A methionine on one helix of the target, a bacterial HPr family phosphocarrier protein, sits at the heart of this binding site. Its flexible, nonpolar side chain and its neighbours form a greasy patch, which an 84-residue minibinder covers with its first and fourth helices.

Target sequence: MSELRAEVEVINKLGLHARAAGLLVKRAQEFKDAELHLSKDGYEVNGKSIMGVLTLAAAKGEKVLIRTSGNQAKELLDAMCKLFAAKFNEPE

Starting binder: SEEKKRRIAETLAEAADVIEEHALGINPVAVKVARKIAQFLKENDSVTPEDVERIIRKNAGDDKVVAGQFIRIFGSLYKKVENE

Predicted starting complex, target first:
């Protein structure tokens, strides 16, 4: 019932630009029994919405708060943290 | 500069392509707007914020939600690249 949280840092050079945002949304949508919200500087977006994630526009060095809820909240949180840590599969 | 104008156009075009891909089959208004932005950027070497807003308003019709989302996304991206 309660929300899970993690704070991550954007470490890829290009940040949450279009390709990274698309990858994030596609991955998040695989978890149908969870909700995902991302926030930066007090501005929150739906992490399953490409339009939402693109408006967040998180850059390298910025911190993003990840919030998940629902039956798959832990799995989704883990997947999101891994994606940020992996630099969205970008070489730099 | 000419190089910055190119980077702006490339950044906006990438965003338009990603939006189209994710909106296809879900939000036809968003697909239409994204396609028109991408088309403009393919046909023109540079873009102004006024160009982008005009294209968005023309193609979103009465869908204020889609129009507002595009204006926010593309306005933010434009400023980000312009201020690099």
């Amino acid at each position: 019932m309660s929300e899970l949280r993690a704070e991550v840092e954007v470490i890829n050079k290009l940040g949450l630009h279009a390709r990274a945002a698309g990858l994030l949304v596609k991955r998040a949508q695989e978890f149908k029994d969870a909700e995902l919200h991302l926030s930066k500087d007090g501005y929150e977006v739906n992490g399953k919405s490409i339009m939402g994630v693109l408006t967040l526009a998180a850059a390298k060095g910025e911190k993003v708060l990840i919030r998940t809820s629902g039956n798959q909240a832990k799995e989704l949180l883990d997947a999101m943290c891994k994606l940020f840590a992996a630099k969205f599969n970008e070489p730099e | 500069s000419e190089e910055k104008k190119r980077r702006i156009a490339e950044t906006l075009a990438e965003a338009a392509d990603v939006i189209e891909e994710h909106a296809l089959g879900i939000n036809p208004v968003a697909v239409k707007v994204a396609r028109k932005i991408a088309q403009f950027l393919k046909e023109n070497d540079s873009v102004t914020p006024e160009d982008v807003e005009r294209i968005i308003r023309k193609n979103a019709g009465d869908d204020k939600v889609v129009a507002g989302q595009f204006i926010r996304i593309f306005g933010s991206l434009y400023k980000k690249v312009e201020n690099e």

Every structure and binding outcome described here is predicted by computation, not measured.

At the start, binder I19, Q69, F70 and I73 surround that methionine, target M51, with I19 and I73 also reaching target L54. Binder E14 and V18 lie against target A18, and V18 extends to target I50. Binder H22 rests on target G22, V25 and I50 and hydrogen-bonds to the glycine's backbone. Binder R72 lies along target Y43 and T55, hydrogen-bonding to the tyrosine. Each mutant is made from the baseline, the best binder so far.

The first mutant, V18Q, I19W and H22G, ranks far worse. It has no reliably modelled pose, so only the old contacts can guide us. Helix 1 trades valine for a polar group beside target I50, gains a bulky ring beside target M51 and L54, and loses the side chain covering target G22. Any of these could be responsible.

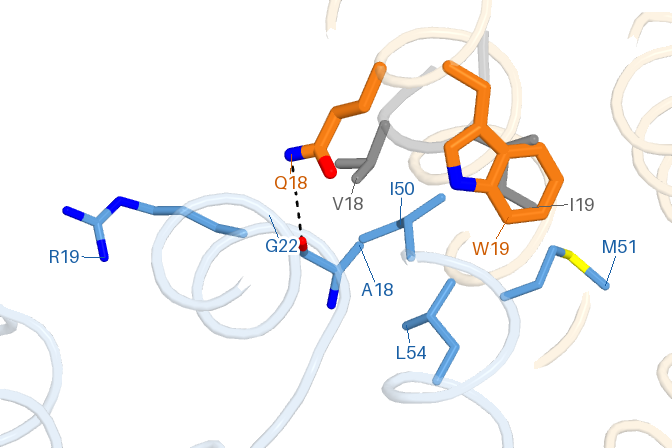
Binder edits I19W and V18Q near target A18, I50, M51 and L54, with old side chains gray, new ones orange and target residues blue. Each close-up shows one of several predicted models, with close polar atoms joined by dashes; some don't hold up in repeat predictions, and the text doesn't count them.

With E14S and Q69R, the binder is predicted to bind more weakly. The short serine only grazes target A18, while the arginine still meets target M51. A salt bridge appears between binder E21 and target K26. Reduced packing or the new charge beside a nonpolar patch may outweigh it.

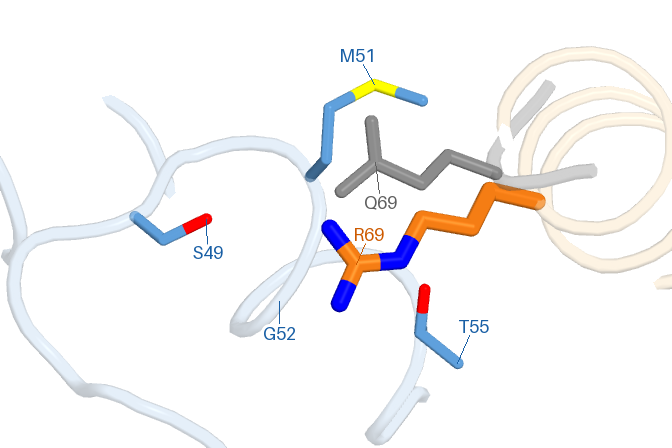
Q69R beside target S49, M51, G52 and T55.

The combination A15G, V18L and R72A is predicted to be strongly deleterious. Leucine keeps the valine's partners and adds target G22 and L54, but alanine gives up target Y43 and T55. Glycine loses a faint contact with target A18 and may loosen helix 1. Wider contact at one position need not mean a better interface.

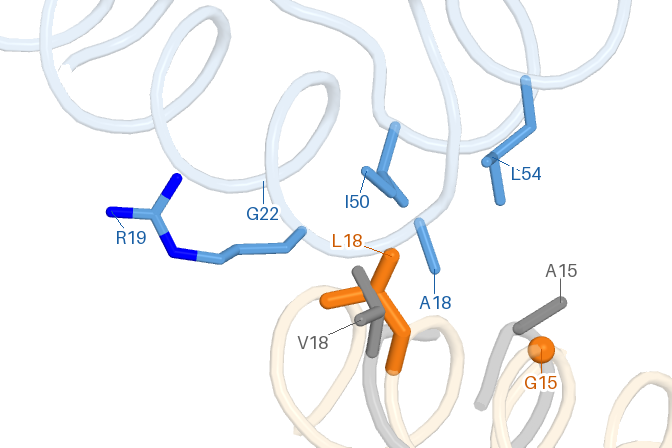
V18L and A15G near target A18, G22, I50 and L54.

E14N, A15L and H22F together rank about level with the baseline. Leucine reaches target L54, and phenylalanine exchanges the histidine's hydrogen bond for added contact with target K26, which also pairs with binder E21. Meanwhile, asparagine hardly reaches target A18, and binder I73 leaves target M51. Gains and losses may cancel.

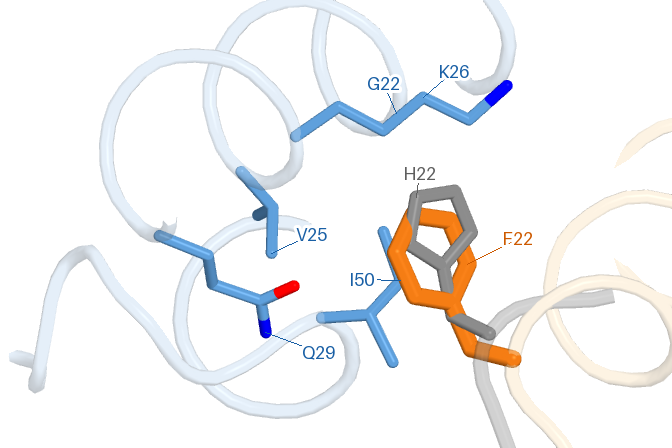
H22F among target G22, V25, K26, Q29 and I50.

A mutant carrying E14P, H22F and K64E is predicted to be neutral. The phenylalanine contacts and the salt bridge recur, while binder position 64 stays clear of the target. Proline only brushes target A18 and tends to disrupt helices, which could mask a benefit from the ring.

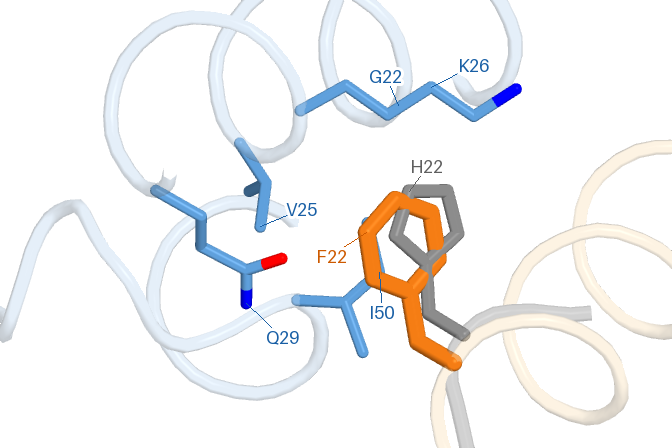
H22F facing target G22, V25, K26, Q29 and I50.

Pairing A15I with H22F is expected to give a stronger binder, and this becomes the baseline. Isoleucine settles against target A18, which alanine scarcely reached. Phenylalanine covers target G22, V25, K26 and I50, and binder A30 now meets target M51. A glycine leaves room on a helix surface for a flat ring, a plausible fit, although neither edit is tested alone.

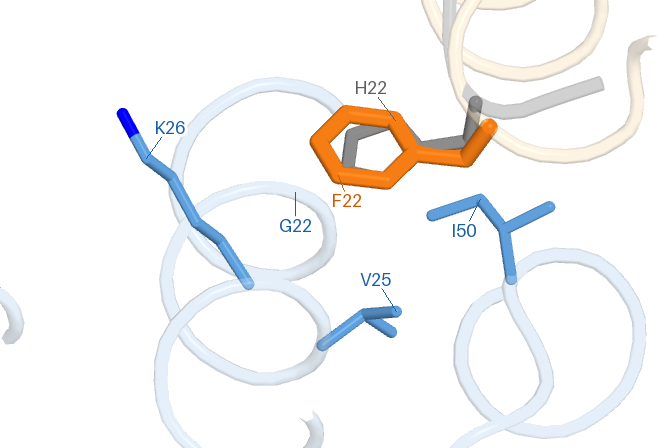
H22F against target G22, V25, K26 and I50.

Adding A16V, E53K and K80R ranks better, and all three are carried forward. Binder positions 16 and 53 make no lasting target contact. At position 80 on helix 4, a hydrogen bond to the backbone of target L14 gives way to packing against that residue. Elsewhere, binder I15 gains target L54, binder I26 gains target M51, and binder E21 pairs with target K26, suggesting a small shift in how the binder sits.

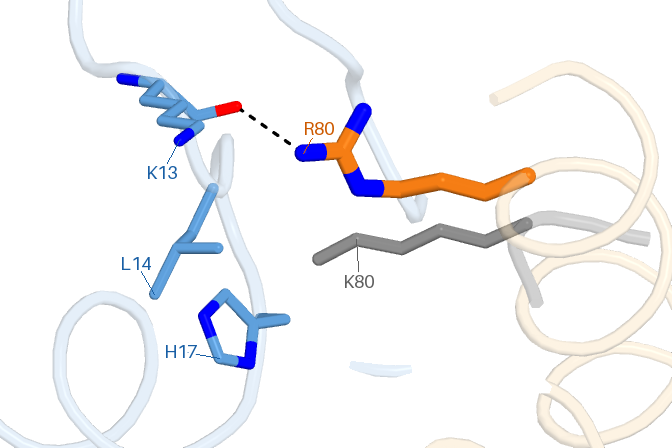
K80R near target K13, L14 and H17.

A9K, A23E and I26K leave predicted binding essentially unchanged. Binder position 9 remains outside the interface, and the glutamate reaches target I50 and M51. In the binder's loop, lysine gives up the isoleucine's contact with target M51 and only skims target Q29. Binder I73 gains the methionine as A30 loses it, so contacts seem mostly redistributed.

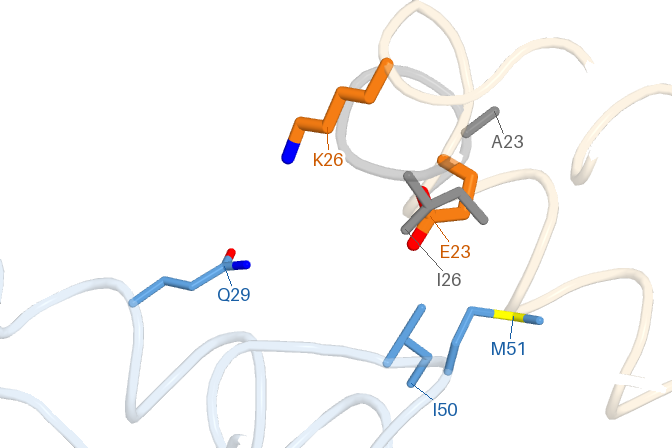
A23E and I26K near target Q29, I50 and M51.

The set E14F, F22L and R72L is predicted to be neutral. Binder L22 keeps the ring's partners, suggesting that an aliphatic side chain can serve here. Binder L72 lets go of target Y43 and T55, while F14 spreads over target A18 and R19, perhaps compensating. The binder's arginine is thus replaceable in this setting.

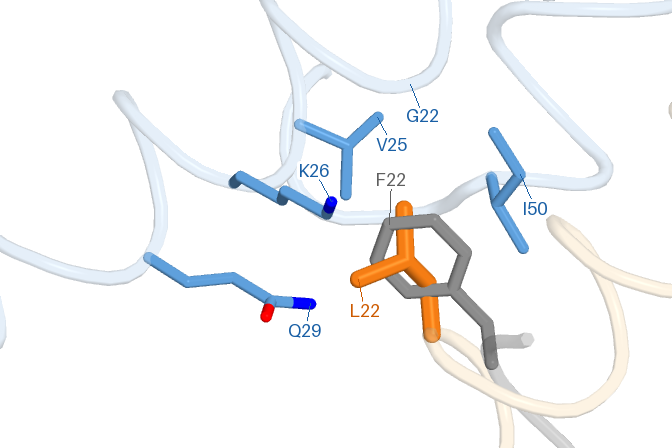
F22L among target G22, V25, K26, Q29 and I50.

With A30I, D51Q and L77A, the binder is predicted to bind more tightly and becomes the baseline. Of the edited positions, only 30, on helix 2, touches the target. Isoleucine offers target M51 more nonpolar surface than alanine, and binder I73 regains that methionine, although binder I26 loses it. A snugger enclosure is plausible, but the other two edits may contribute through the fold.

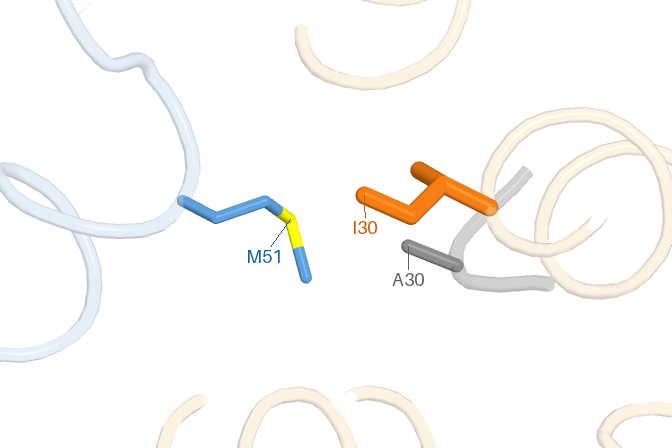
A30I beside target M51.

E14M, F22Y and F70I rank far worse, with no dependable pose. In the baseline, binder E14 is marginal, F22 covers the surface around target G22, and F70 flanks target M51. The tyrosine's hydroxyl may lack a partner, or the smaller isoleucine may leave a gap beside the methionine.

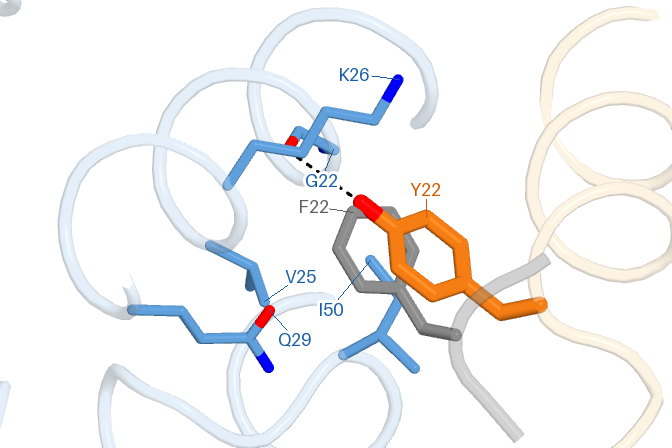
F22Y with target G22, V25, K26, Q29 and I50.

The mutant with I8L, E10R and V29I is expected to be a much weaker binder. These positions on helices 1 and 2 have no stable target contact before or after, so contacts do not explain the result. An effect on the binder's own fold is possible.

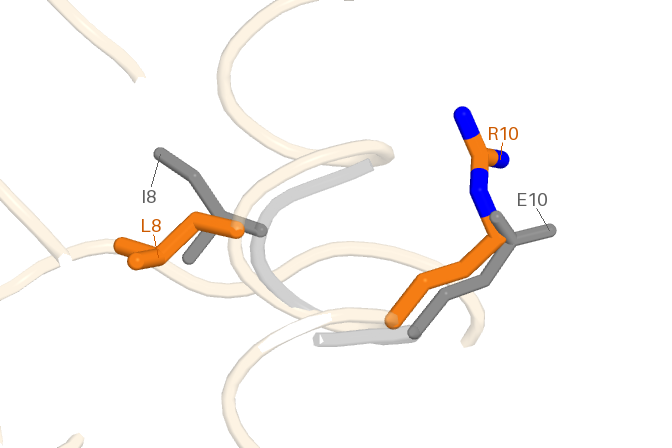
I8L and E10R, with no target residue near enough to draw.

K79R and E84D make no appreciable difference to the ranking. Both preserve charge near the binder's C terminus, and neither position engages the target before or after.

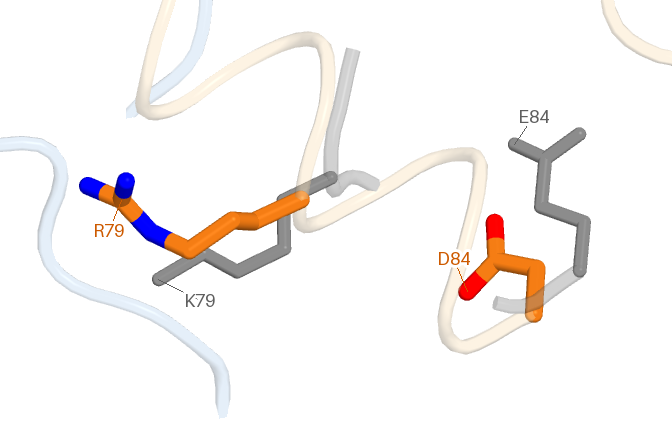
K79R and E84D, with no target residue within drawing range.

Together, I15F, I19V and R72M are predicted to be highly deleterious. Phenylalanine turns glancing contacts into packing against target H17, A18 and L54, and methionine keeps target Y43 and T55. Valine holds target M51 but no longer reaches target L54. Position 19 may need the longer side chain, or the new ring may crowd helix 1.

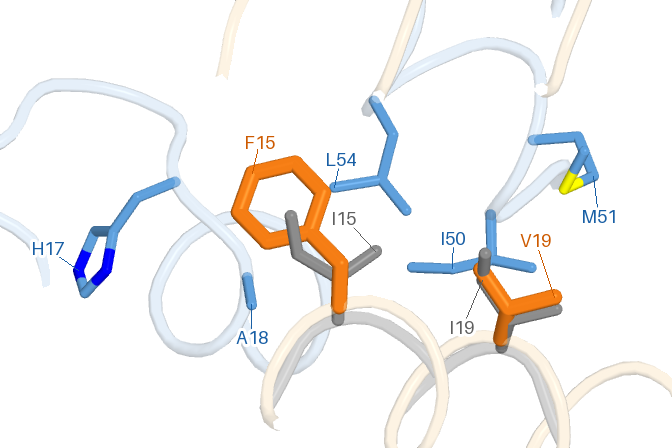
I19V and I15F near target H17, A18, M51 and L54.

A binder bearing I19K, F22M and F70Y is predicted to bind far more weakly, and its placement is uncertain. Binder I19 and F70 both border target M51 in the baseline, so a charge and a hydroxyl there could be costly to bury. Losing the ring over target G22 is a less likely cause, since a mutant with leucine there holds its rank.

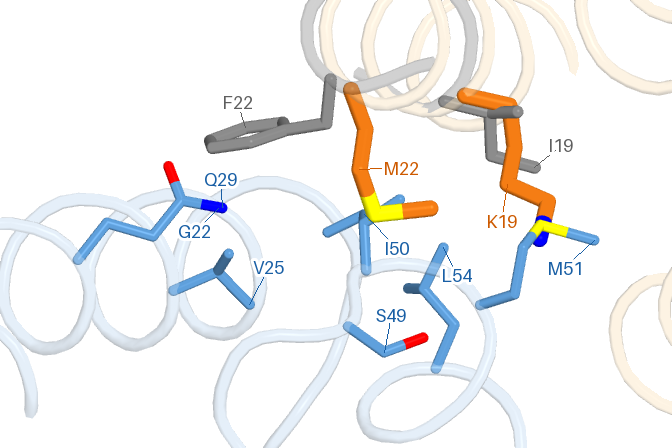
F22M and I19K, laid onto the baseline's pose, near target G22, V25, I50, M51 and L54.

V18F, Q69R and S76N rank much worse. Phenylalanine keeps target A18 but exchanges target I50 for R19 and G22. Arginine stays on target M51, while binder I30 loses it. Asparagine firms up a faint contact with target A57 and hydrogen-bonds to the backbone of target T55. These peripheral gains may not repay disturbed central packing.

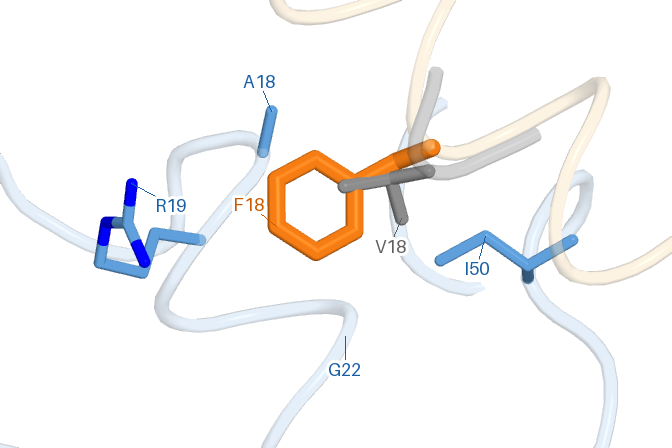
V18F near target A18, R19, G22 and I50.

Much weaker binding is predicted for Q69W, R72I and R80F. Tryptophan adds target T55 to the contact with target M51, while isoleucine loses target Y43. Phenylalanine lies across target G15, L16, H17, A57 and A59, where arginine only grazed target L14. Binder F70 and I73, however, lose target M51 and T55 respectively, so the large rings may displace helix 4.

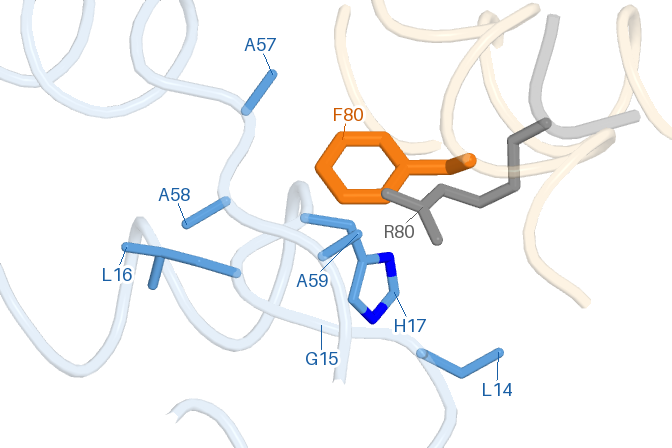
R80F near target G15, L16, H17, A57 and A59.

The best design overall comes from the tenth mutant and carries A15I, A16V, H22F, A30I, D51Q, E53K, L77A and K80R. It ranks far better than the start, and its interface is predicted with confidence.

Final binder: SEEKKRRIAETLAEIVDVIEEFALGINPVIVKVARKIAQFLKENDSVTPEQVKRIIRKNAGDDKVVAGQFIRIFGSAYKRVENE

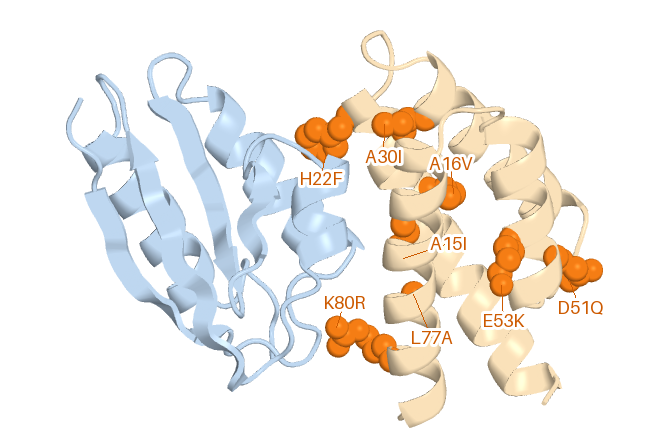
The final complex, with the target pale blue, the binder pale orange and side chains that differ from the start as orange spheres.

For this target, the predictions favor a largely nonpolar enclosure of its M51, built from binder I19, I30, F70 and I73 together with the uncharged Q69. On helix 1, they favor a compact valine at 18 against target A18 and I50, an isoleucine at 19 that reaches target L54, and a hydrophobic side chain at 22, phenylalanine or perhaps leucine, over target G22 and V25. On helix 4, binder I73 also covers target L54 and T55, and R72 covers target Y43 and T55, though one mutant loses the arginine without a net cost.

The things to avoid are inferred from combined edits: polar or charged groups at binder positions 18, 19 and 70, arginine at 69, and extra bulk that wins new contacts while giving up central ones. Even edits away from the interface can sharply weaken predicted binding, so they deserve equal care.